The target was a sigma-70 family RNA polymerase sigma factor from Myxococcota.

Target sequence: MTEPDDSSLLAAWRQGDRVAGSALFRRHFTALYRFFATKVGDAQASDLAQSTFLAAVEARDRLRPDTHVRAYLFGIARRQLLMLLRTRGRRGTADPLLESCADAMLPSPSTIIAHGQQEALAVRALRRIPLDLQMLIELHYWEGLPTDRLAEIFEVPRGTIKSRLSRARQEARLALERLIDDPQLRQSSVRDFERWVGRLRDAVPDAPDEPAR

Starting minibinder sequence: QSDRDAGYVLFLLARLNSRSVRRARASGGNPERLSAYLDRYERIIAYASRYYPPEEVEEMRSLFLR

This is the structural model for those sequences.
């Protein structure tokens, strides 16, 4: 038997099937946790993932039957993150979308450092580019969201997403080059950048209470 | 207990929220964090009260108070 897709689970959940709601939660919670962890670290990532999913629970009966659940969840997640960062920025700091997580001195995920030097360097590089570009790279490469879904999440035209992805890749490569002094490691890391960006998804640990698959 | 968590997303959220409260208290009890977690608890209970029997709602409350 194939696993039910998100549309089937959402329809069942709206009809009162509590187990379908739990299946949607389990399917998506780890992705939400990873999204937050690379920006605000482990301590707040679970809290923001919980708030994101609760907002989706509260909106359940208003969702369209053809809602792309993962894109909807990351739309909420982006807004939750921006709200948190604007509160931190009230003391006269710059627009949080234009700063990097590293420049804002946001906590990094502690467990990525334990996985290996290349993975740690790549996460450090991603955290040094403007936040809106970091989010875009992660959602595209880790969560597999196509440009039309990214356009919905970021509330911009699809052509804007394509040009931002091109810029995000360039900025991430430059940030990685600046972090590496060893010429052999630098050459290897830059040459395979797009390949190992996808592998970084697995280096961010699961949430402490991740539901079973 | 774990079988119920598997079947009900609200019990999962209540348990996770309770862990957040314990963590915040253990690290100094930041009032703004605790207030946010209590607000989230109230939202979970408000939603559950519309759709779940009172006995289940009270069980969710007990998870928070632990």
């Amino acid at each position: 038997m194939t696993e039910p897709d998100d549309s089937s689970l959402l329809a069942a959940w709206r009809q009162g099937d509590r187990v379908a709601g739990s299946a949607l939660f389990r399917r998506h919670f780890t992705a939400l946790y990873r999204f937050f962890a690379t920006k605000v670290g482990d301590a707040q990532a679970s809290d923001l993932a919980q708030s994101t999913f609760l907002a989706a629970v509260e909106a359940r009966d208003r969702l369209r039957p053809d809602t792309h659940v993962r894109a909807y969840l990351f739309g909420i997640a982006r807004r939750q993150l921006l709200m948190l960062l604007r509160t931190r920025g009230r003391r006269g700091t710059a627009d949080p979308l234009l700063e990097s997580c590293a420049d804002a001195m946001l906590p990094s995920p502690s467990t990525i450092i334990a996985h290996g030097q290349q993975e740690a360097l790549a996460v450090r590089a991603l955290r040094r580019i403007p936040l809106d570009l970091q989010m875009l790279i992660e959602l595209h490469y880790w969560e597999g969201l196509p440009t039309d879904r990214l356009a919905e999440i970021f509330e911009v035209p699809r052509g804007t997403i394509k040009s931002r992805l091109s810029r995000a890749r360039q900025e991430a490569r430059l940030a990685l080059e600046r972090l590496i002094d060893d010429p052999q490691l630098r050459q290897s890391s830059v040459r395979d950048f797009e390949r190992w960006v996808g592998r970084l998804r697995d280096a961010v640990p699961d949430a402490p209470d991740e539901p079973a698959r | 207990q774990s079988d119920r968590d598997a079947g009900y997303v609200l019990f999962l959220l209540a348990r996770l929220n309770s862990r957040s409260v314990r963590r915040a208290r253990a690290s100094g009890g930041n009032p703004e964090r605790l207030s946010a977690y209590l607000d989230r608890y109230e939202r979970i209970i408000a939603y559950a009260s519309r759709y779940y029997p009172p006995e289940e709602v009270e069980e969710m409350r007990s998870l928070f108070l632990r």

All structures and mutational effects described here came from computation, and none was measured in an experiment.

The first mutant, Y47F, removed the hydroxyl from Tyr47 in the binder's second helix, which lay against the target's Val57 and Glu58. It came out level with the starting design in the prediction, so that design remained the reference. Phe47 kept the Val57 contact and lost Glu58, suggesting that the hydroxyl added little in this setting.

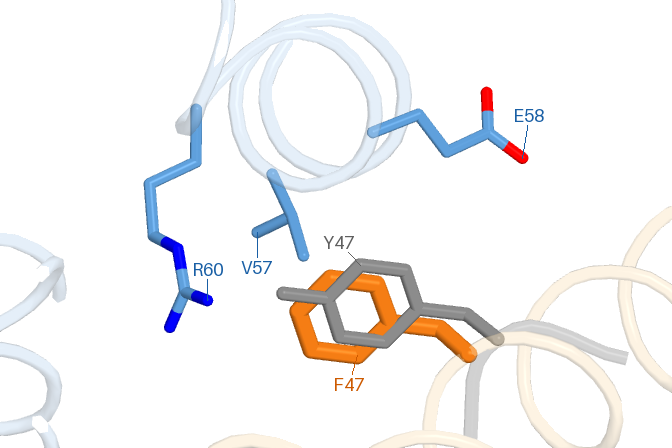
Y47F beside target Val57, Glu58 and Arg60, with the old side chain in gray, the new one in orange and target residues in blue. Only one of the repeated predictions is pictured each time, with dashes for its possible hydrogen bonds; the text goes by what most predictions agree on, which may be fewer bonds.

R19W/R23N replaced two arginines in the binder's first helix: Arg19 grazed target Asp209, and Arg23 had no lasting partner. The mutant was a poorer predicted binder. It could not be placed reliably on the target. Losing positive charge near an acidic surface may have hurt, as may the bulky tryptophan, but the two mutations could not be separated.

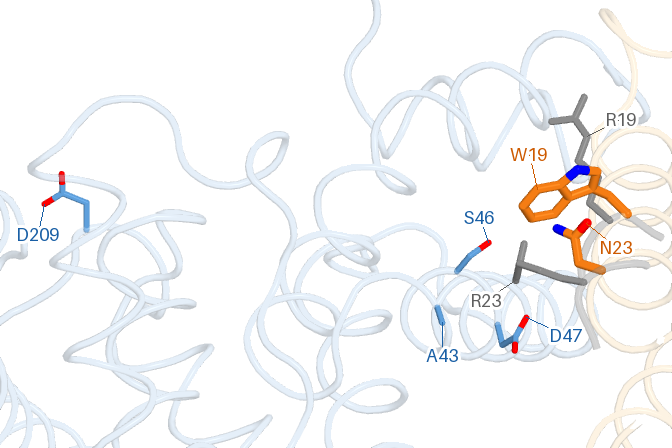
R19W/R23N with target Ala43, Ser46, Asp47 and Asp209.

L12Q/R23V/Y52F changed Arg23 again, along with first-helix Leu12, which rested on target Phe25, and loop residue Tyr52, which leaned on target Arg18. The prediction was essentially unchanged, and the reference stayed. Gln12 and Phe52 kept the same partners, while Val23 found none, so neither a fully hydrophobic residue at 12 nor the hydroxyl at 52 seemed essential.

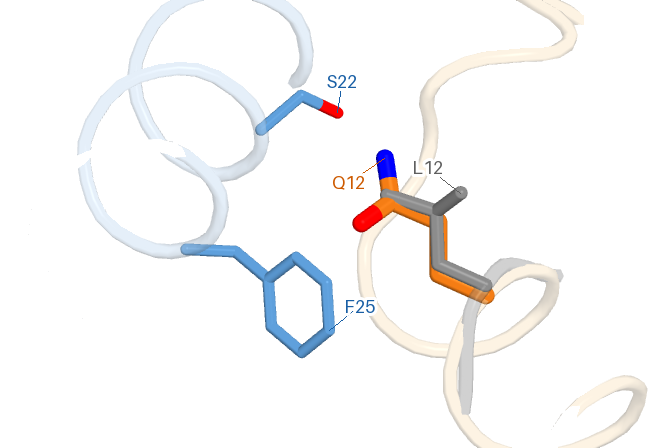
L12Q with target Ser22 and Phe25.

In L16F/S20F/Y47E, the binder gave up Leu16, which touched target Phe29, Gln50 and Asp209; Ser20, one turn along the first helix, which hydrogen-bonded to target Asp47 and Gln50; and Tyr47, over target Val57 and Glu58. This mutant came out far behind in the prediction, with no dependable binding mode. The phenylalanines may have crowded a close-fitting helix face, and Glu47 may have been repelled by target Glu58.

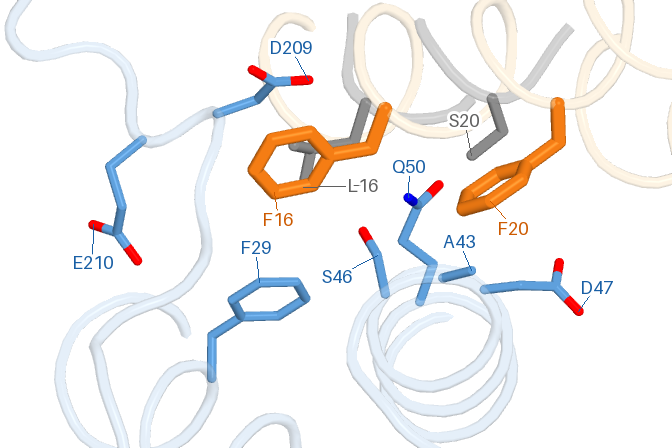
L16F/S20F among target Phe29, Asp47, Gln50, Asp209 and their neighbors.

V9Y/L13V/R23L lay entirely within the binder's first helix. Val9 sat against target Gly21, Phe25 and Phe53, and Leu13 against target Phe25, Gln50 and Leu54, while Arg23 was free. The result was a much poorer predicted binder whose position on the target was uncertain. Tyrosine was plausibly too large for the valine's niche, and valine too short to replace the leucine, though neither was tested alone.

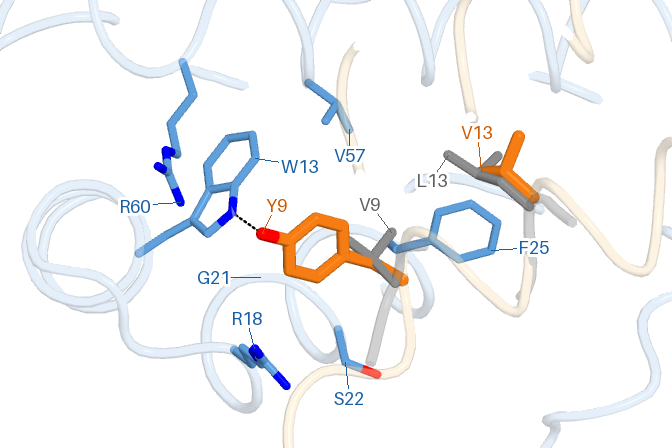
V9Y/L13V with target Trp13, Gly21, Phe25, Val57 and nearby residues.

Y8S/L12G trimmed two binder side chains. Tyr8, in the loop before the first helix, lay on target Arg18 and made a backbone hydrogen bond to target Ser22; Leu12 covered target Phe25. Predicted binding held about even, and the mutations were not kept. Ser8 only brushed Ser22 and Gly12 made no persistent contact, which suggested that both original side chains were dispensable.

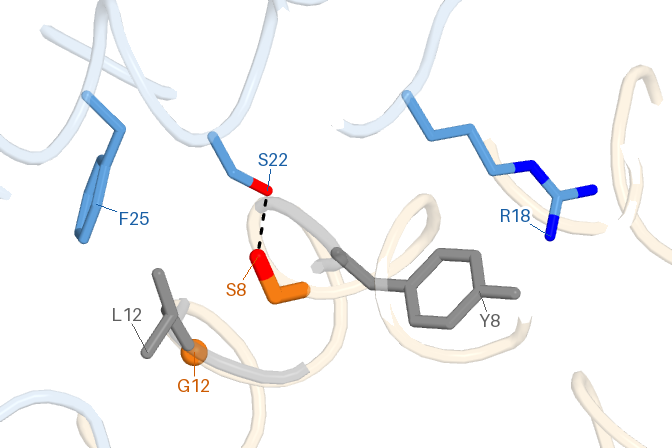
Y8S/L12G with target Arg18, Ser22 and Phe25.

N17P/P53V/E56K altered first-helix Asn17, whose backbone hydrogen-bonded to target Gln50; loop residue Pro53, which skimmed target Arg18; and third-helix Glu56, which formed a salt bridge with that arginine. The prediction put this mutant far behind the reference. No trustworthy pose emerged. Proline probably disturbed the helix, and lysine would have set like charges together, so either could have contributed.

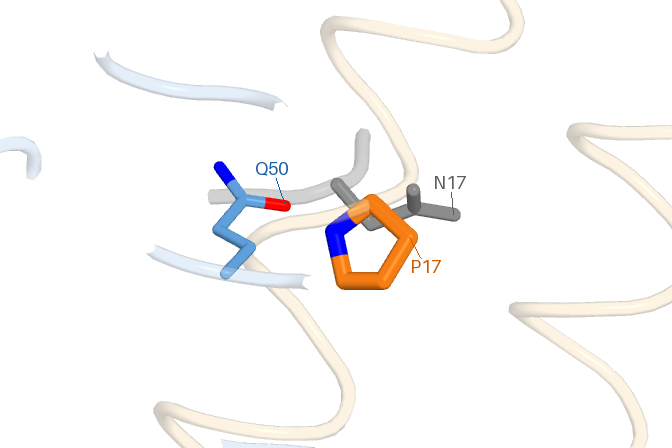
N17P beside target Gln50.

R19L exchanged only the binder's Arg19, with its glancing contact to target Asp209. The mutant was neither a better nor a poorer predicted binder, leaving the starting design as the reference. Leu19 did not engage the target consistently. Loss of this charge alone was therefore unlikely to explain the R19W/R23N result.

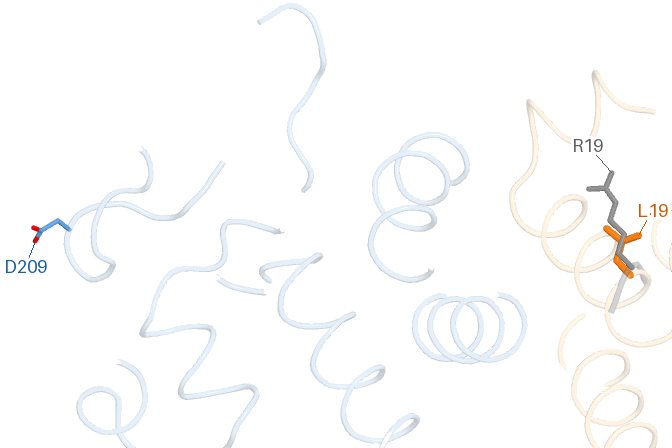
R19L beside target Asp209.

L12N put a short amide in place of the binder leucine lying on target Phe25. It came out ahead in the prediction and became the reference. Asn12 still met Phe25 and also reached target Pro211, while binder Tyr47 gained a hydrogen bond to target Arg60. Since glutamine and glycine had appeared here in neutral combinations, the benefit perhaps reflected asparagine's particular fit more than polarity or small size alone.

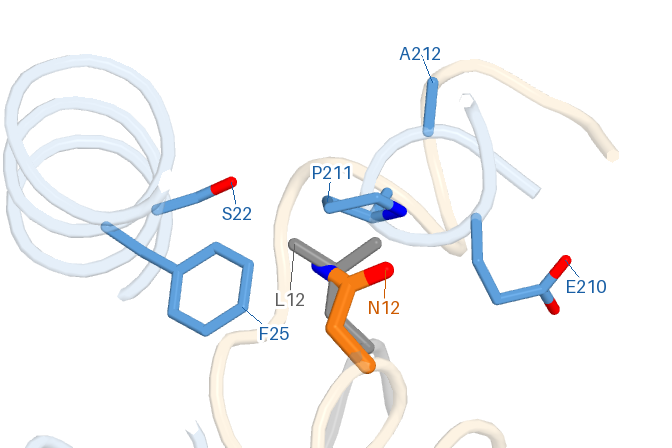
L12N with target Ser22, Phe25, Glu210, Pro211 and Ala212.

On that background, L13Q introduced an amide at the neighboring leucine, which contacted target Phe25, Gln50 and Leu54. This gave a poorer predicted binder, without a well-defined pose. The likely cost was burying a polar group against a largely hydrophobic patch.

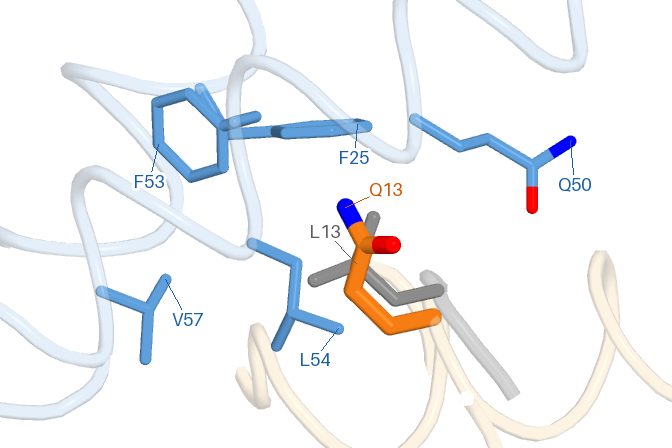
L13Q with target Phe25, Gln50, Phe53, Leu54 and Val57.

L13F offered the same target patch an aromatic ring in place of the leucine. It fell far behind in the prediction, and its placement was also unresolved. Hydrophobicity alone was apparently insufficient: the site seemed to need leucine's size and shape as well.

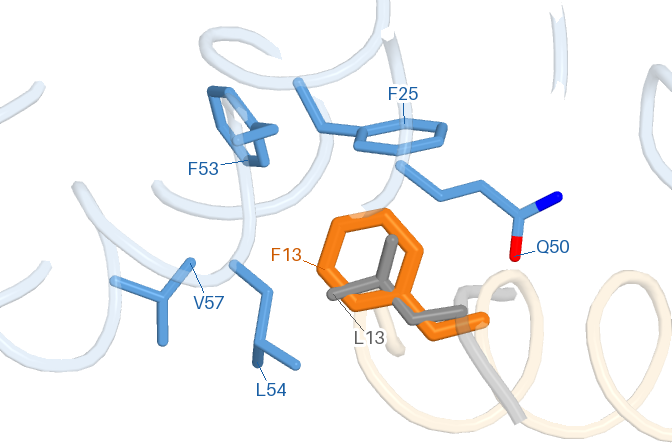
L13F with target Phe25, Gln50, Phe53, Leu54 and Val57.

A6R/G7N/Y8S rewrote the loop leading into the binder's first helix. Ala6 hydrogen-bonded through its backbone to target Ser22, Gly7 lightly touched target Arg18, Val19 and Ser22, and Tyr8 lay against Arg18 and hydrogen-bonded to it. The mutant was a much better predicted binder and took over as the reference. Asn7 now made the backbone hydrogen bond to Ser22 and settled against Val19, while Arg6 and Ser8 merely grazed Ser22. The loop may have seated more comfortably, but no single mutation could be credited.

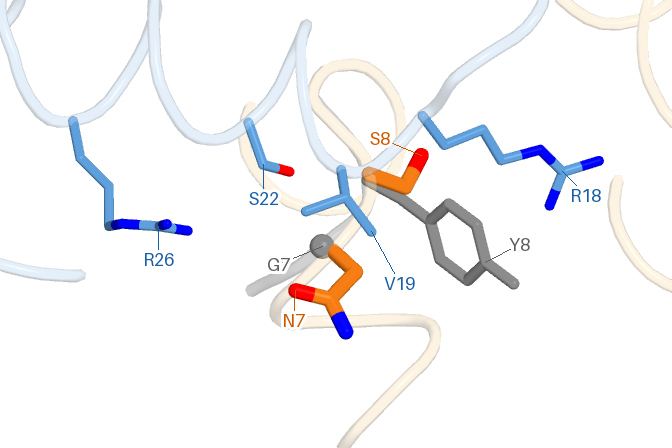
G7N/Y8S with target Arg18, Val19, Ser22 and Arg26.

Y52D placed a carboxylate where the binder's loop tyrosine had leaned on target Arg18. The prediction put it ahead, and it was carried forward. Asp52 formed a salt bridge with Arg18, although binder Arg43 lost its packing against target Glu58. Charge pairing probably suited Arg18 better than a ring did, consistent with the neutral outcome of the mutant containing Y52F.

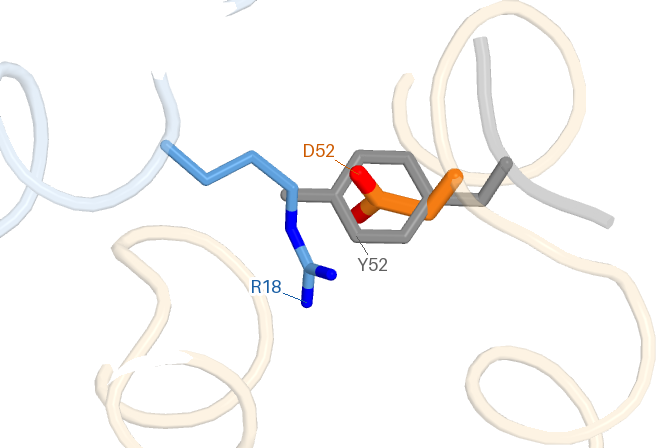
Y52D beside target Arg18.

Q1S shortened the binder's N-terminal residue, which had no regular contact with the target. It tied, roughly, with the reference in the prediction and was not retained. Ser1 was equally unengaged, as one would expect of a terminus away from the interface.

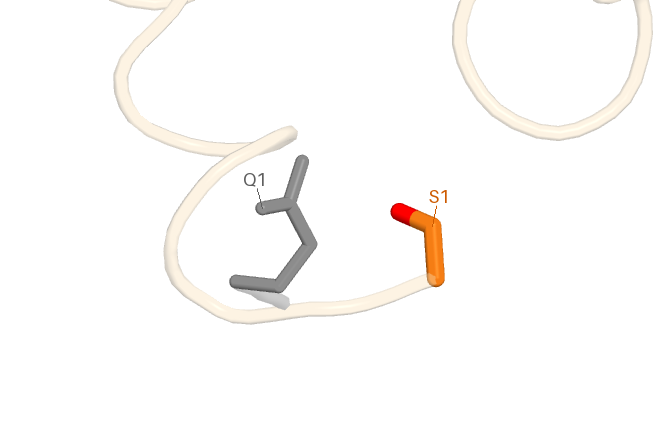
Q1S, with the old binder overlaid on the new pose and no target residue near enough to draw.

L10A/R33L changed the binder's first-helix Leu10, which just reached target Val57, and second-helix Arg33, which had no stable target partner in the reference. This mutant came out ahead in the prediction and became the reference. Neither new residue held a contact with the target. Elsewhere, binder Leu16 gained packing with target Phe25, binder Tyr51 with target Arg60, and binder Tyr47 traded its contact with target Glu58 for a hydrogen bond to target Trp13. Binder Arg40 lost its hydrogen bond to target Ser51. The helices may have shifted slightly, but contacts at the mutated sites did not explain the gain.

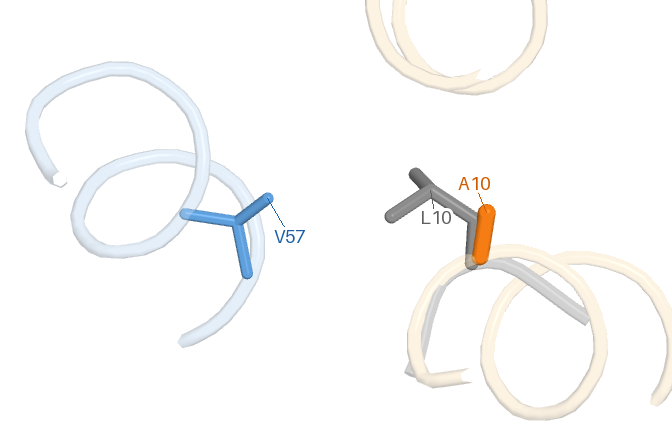
L10A beside target Val57.

That design, carrying A6R/G7N/Y8S/L10A/L12N/R33L/Y52D, was the best overall. It was a far better predicted binder than the starting design, with a confidently modelled interface.

Final sequence: QSDRDRNSVAFNLARLNSRSVRRARASGGNPELLSAYLDRYERIIAYASRYDPPEEVEEMRSLFLR

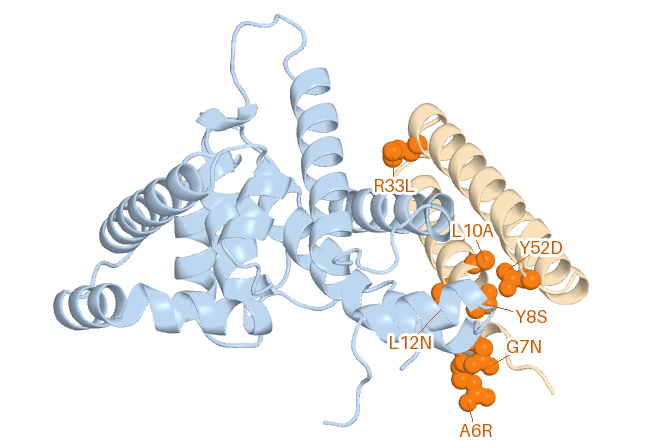
The whole final complex, with the target in pale blue, the binder in pale orange and side chains that differ from the start as orange spheres.

Against this target, the predictions favored a core of modestly sized aliphatic side chains. Binder Val9, Leu13 and Leu16 covered the target surface around Phe25, Phe29, Phe53 and Leu54, supported by binder Ile44. The case for leucine at 13 was the most direct, since positions 9 and 16 were changed only in combinations.

Around that core, the favored design supplied polar partners. Binder Asn17, Ser20, Arg23, Tyr37 and Arg40 engaged target Asp47 and Gln50, and binder Arg43 paired with target Glu58. The binder's aromatic Tyr47 and Tyr51 spanned target Trp13, Val57, Arg60 and Asp61. Several of these positions were never varied, so their importance rested on the modelled contacts alone. The predictions also favored acidic residues at binder positions 52 and 56 facing target Arg18, asparagine at binder position 12, and a loop presenting the backbone of binder Asn7 to target Ser22. Binder positions 1 and 19 tolerated the single substitutions tried.

The clearest thing to avoid was a polar or aromatic residue at binder position 13. With less certainty, because the mutations came in groups, the predictions also disfavored large rings at 9, 16 and 20, proline within the first helix, and like charges facing target Arg18 or Glu58.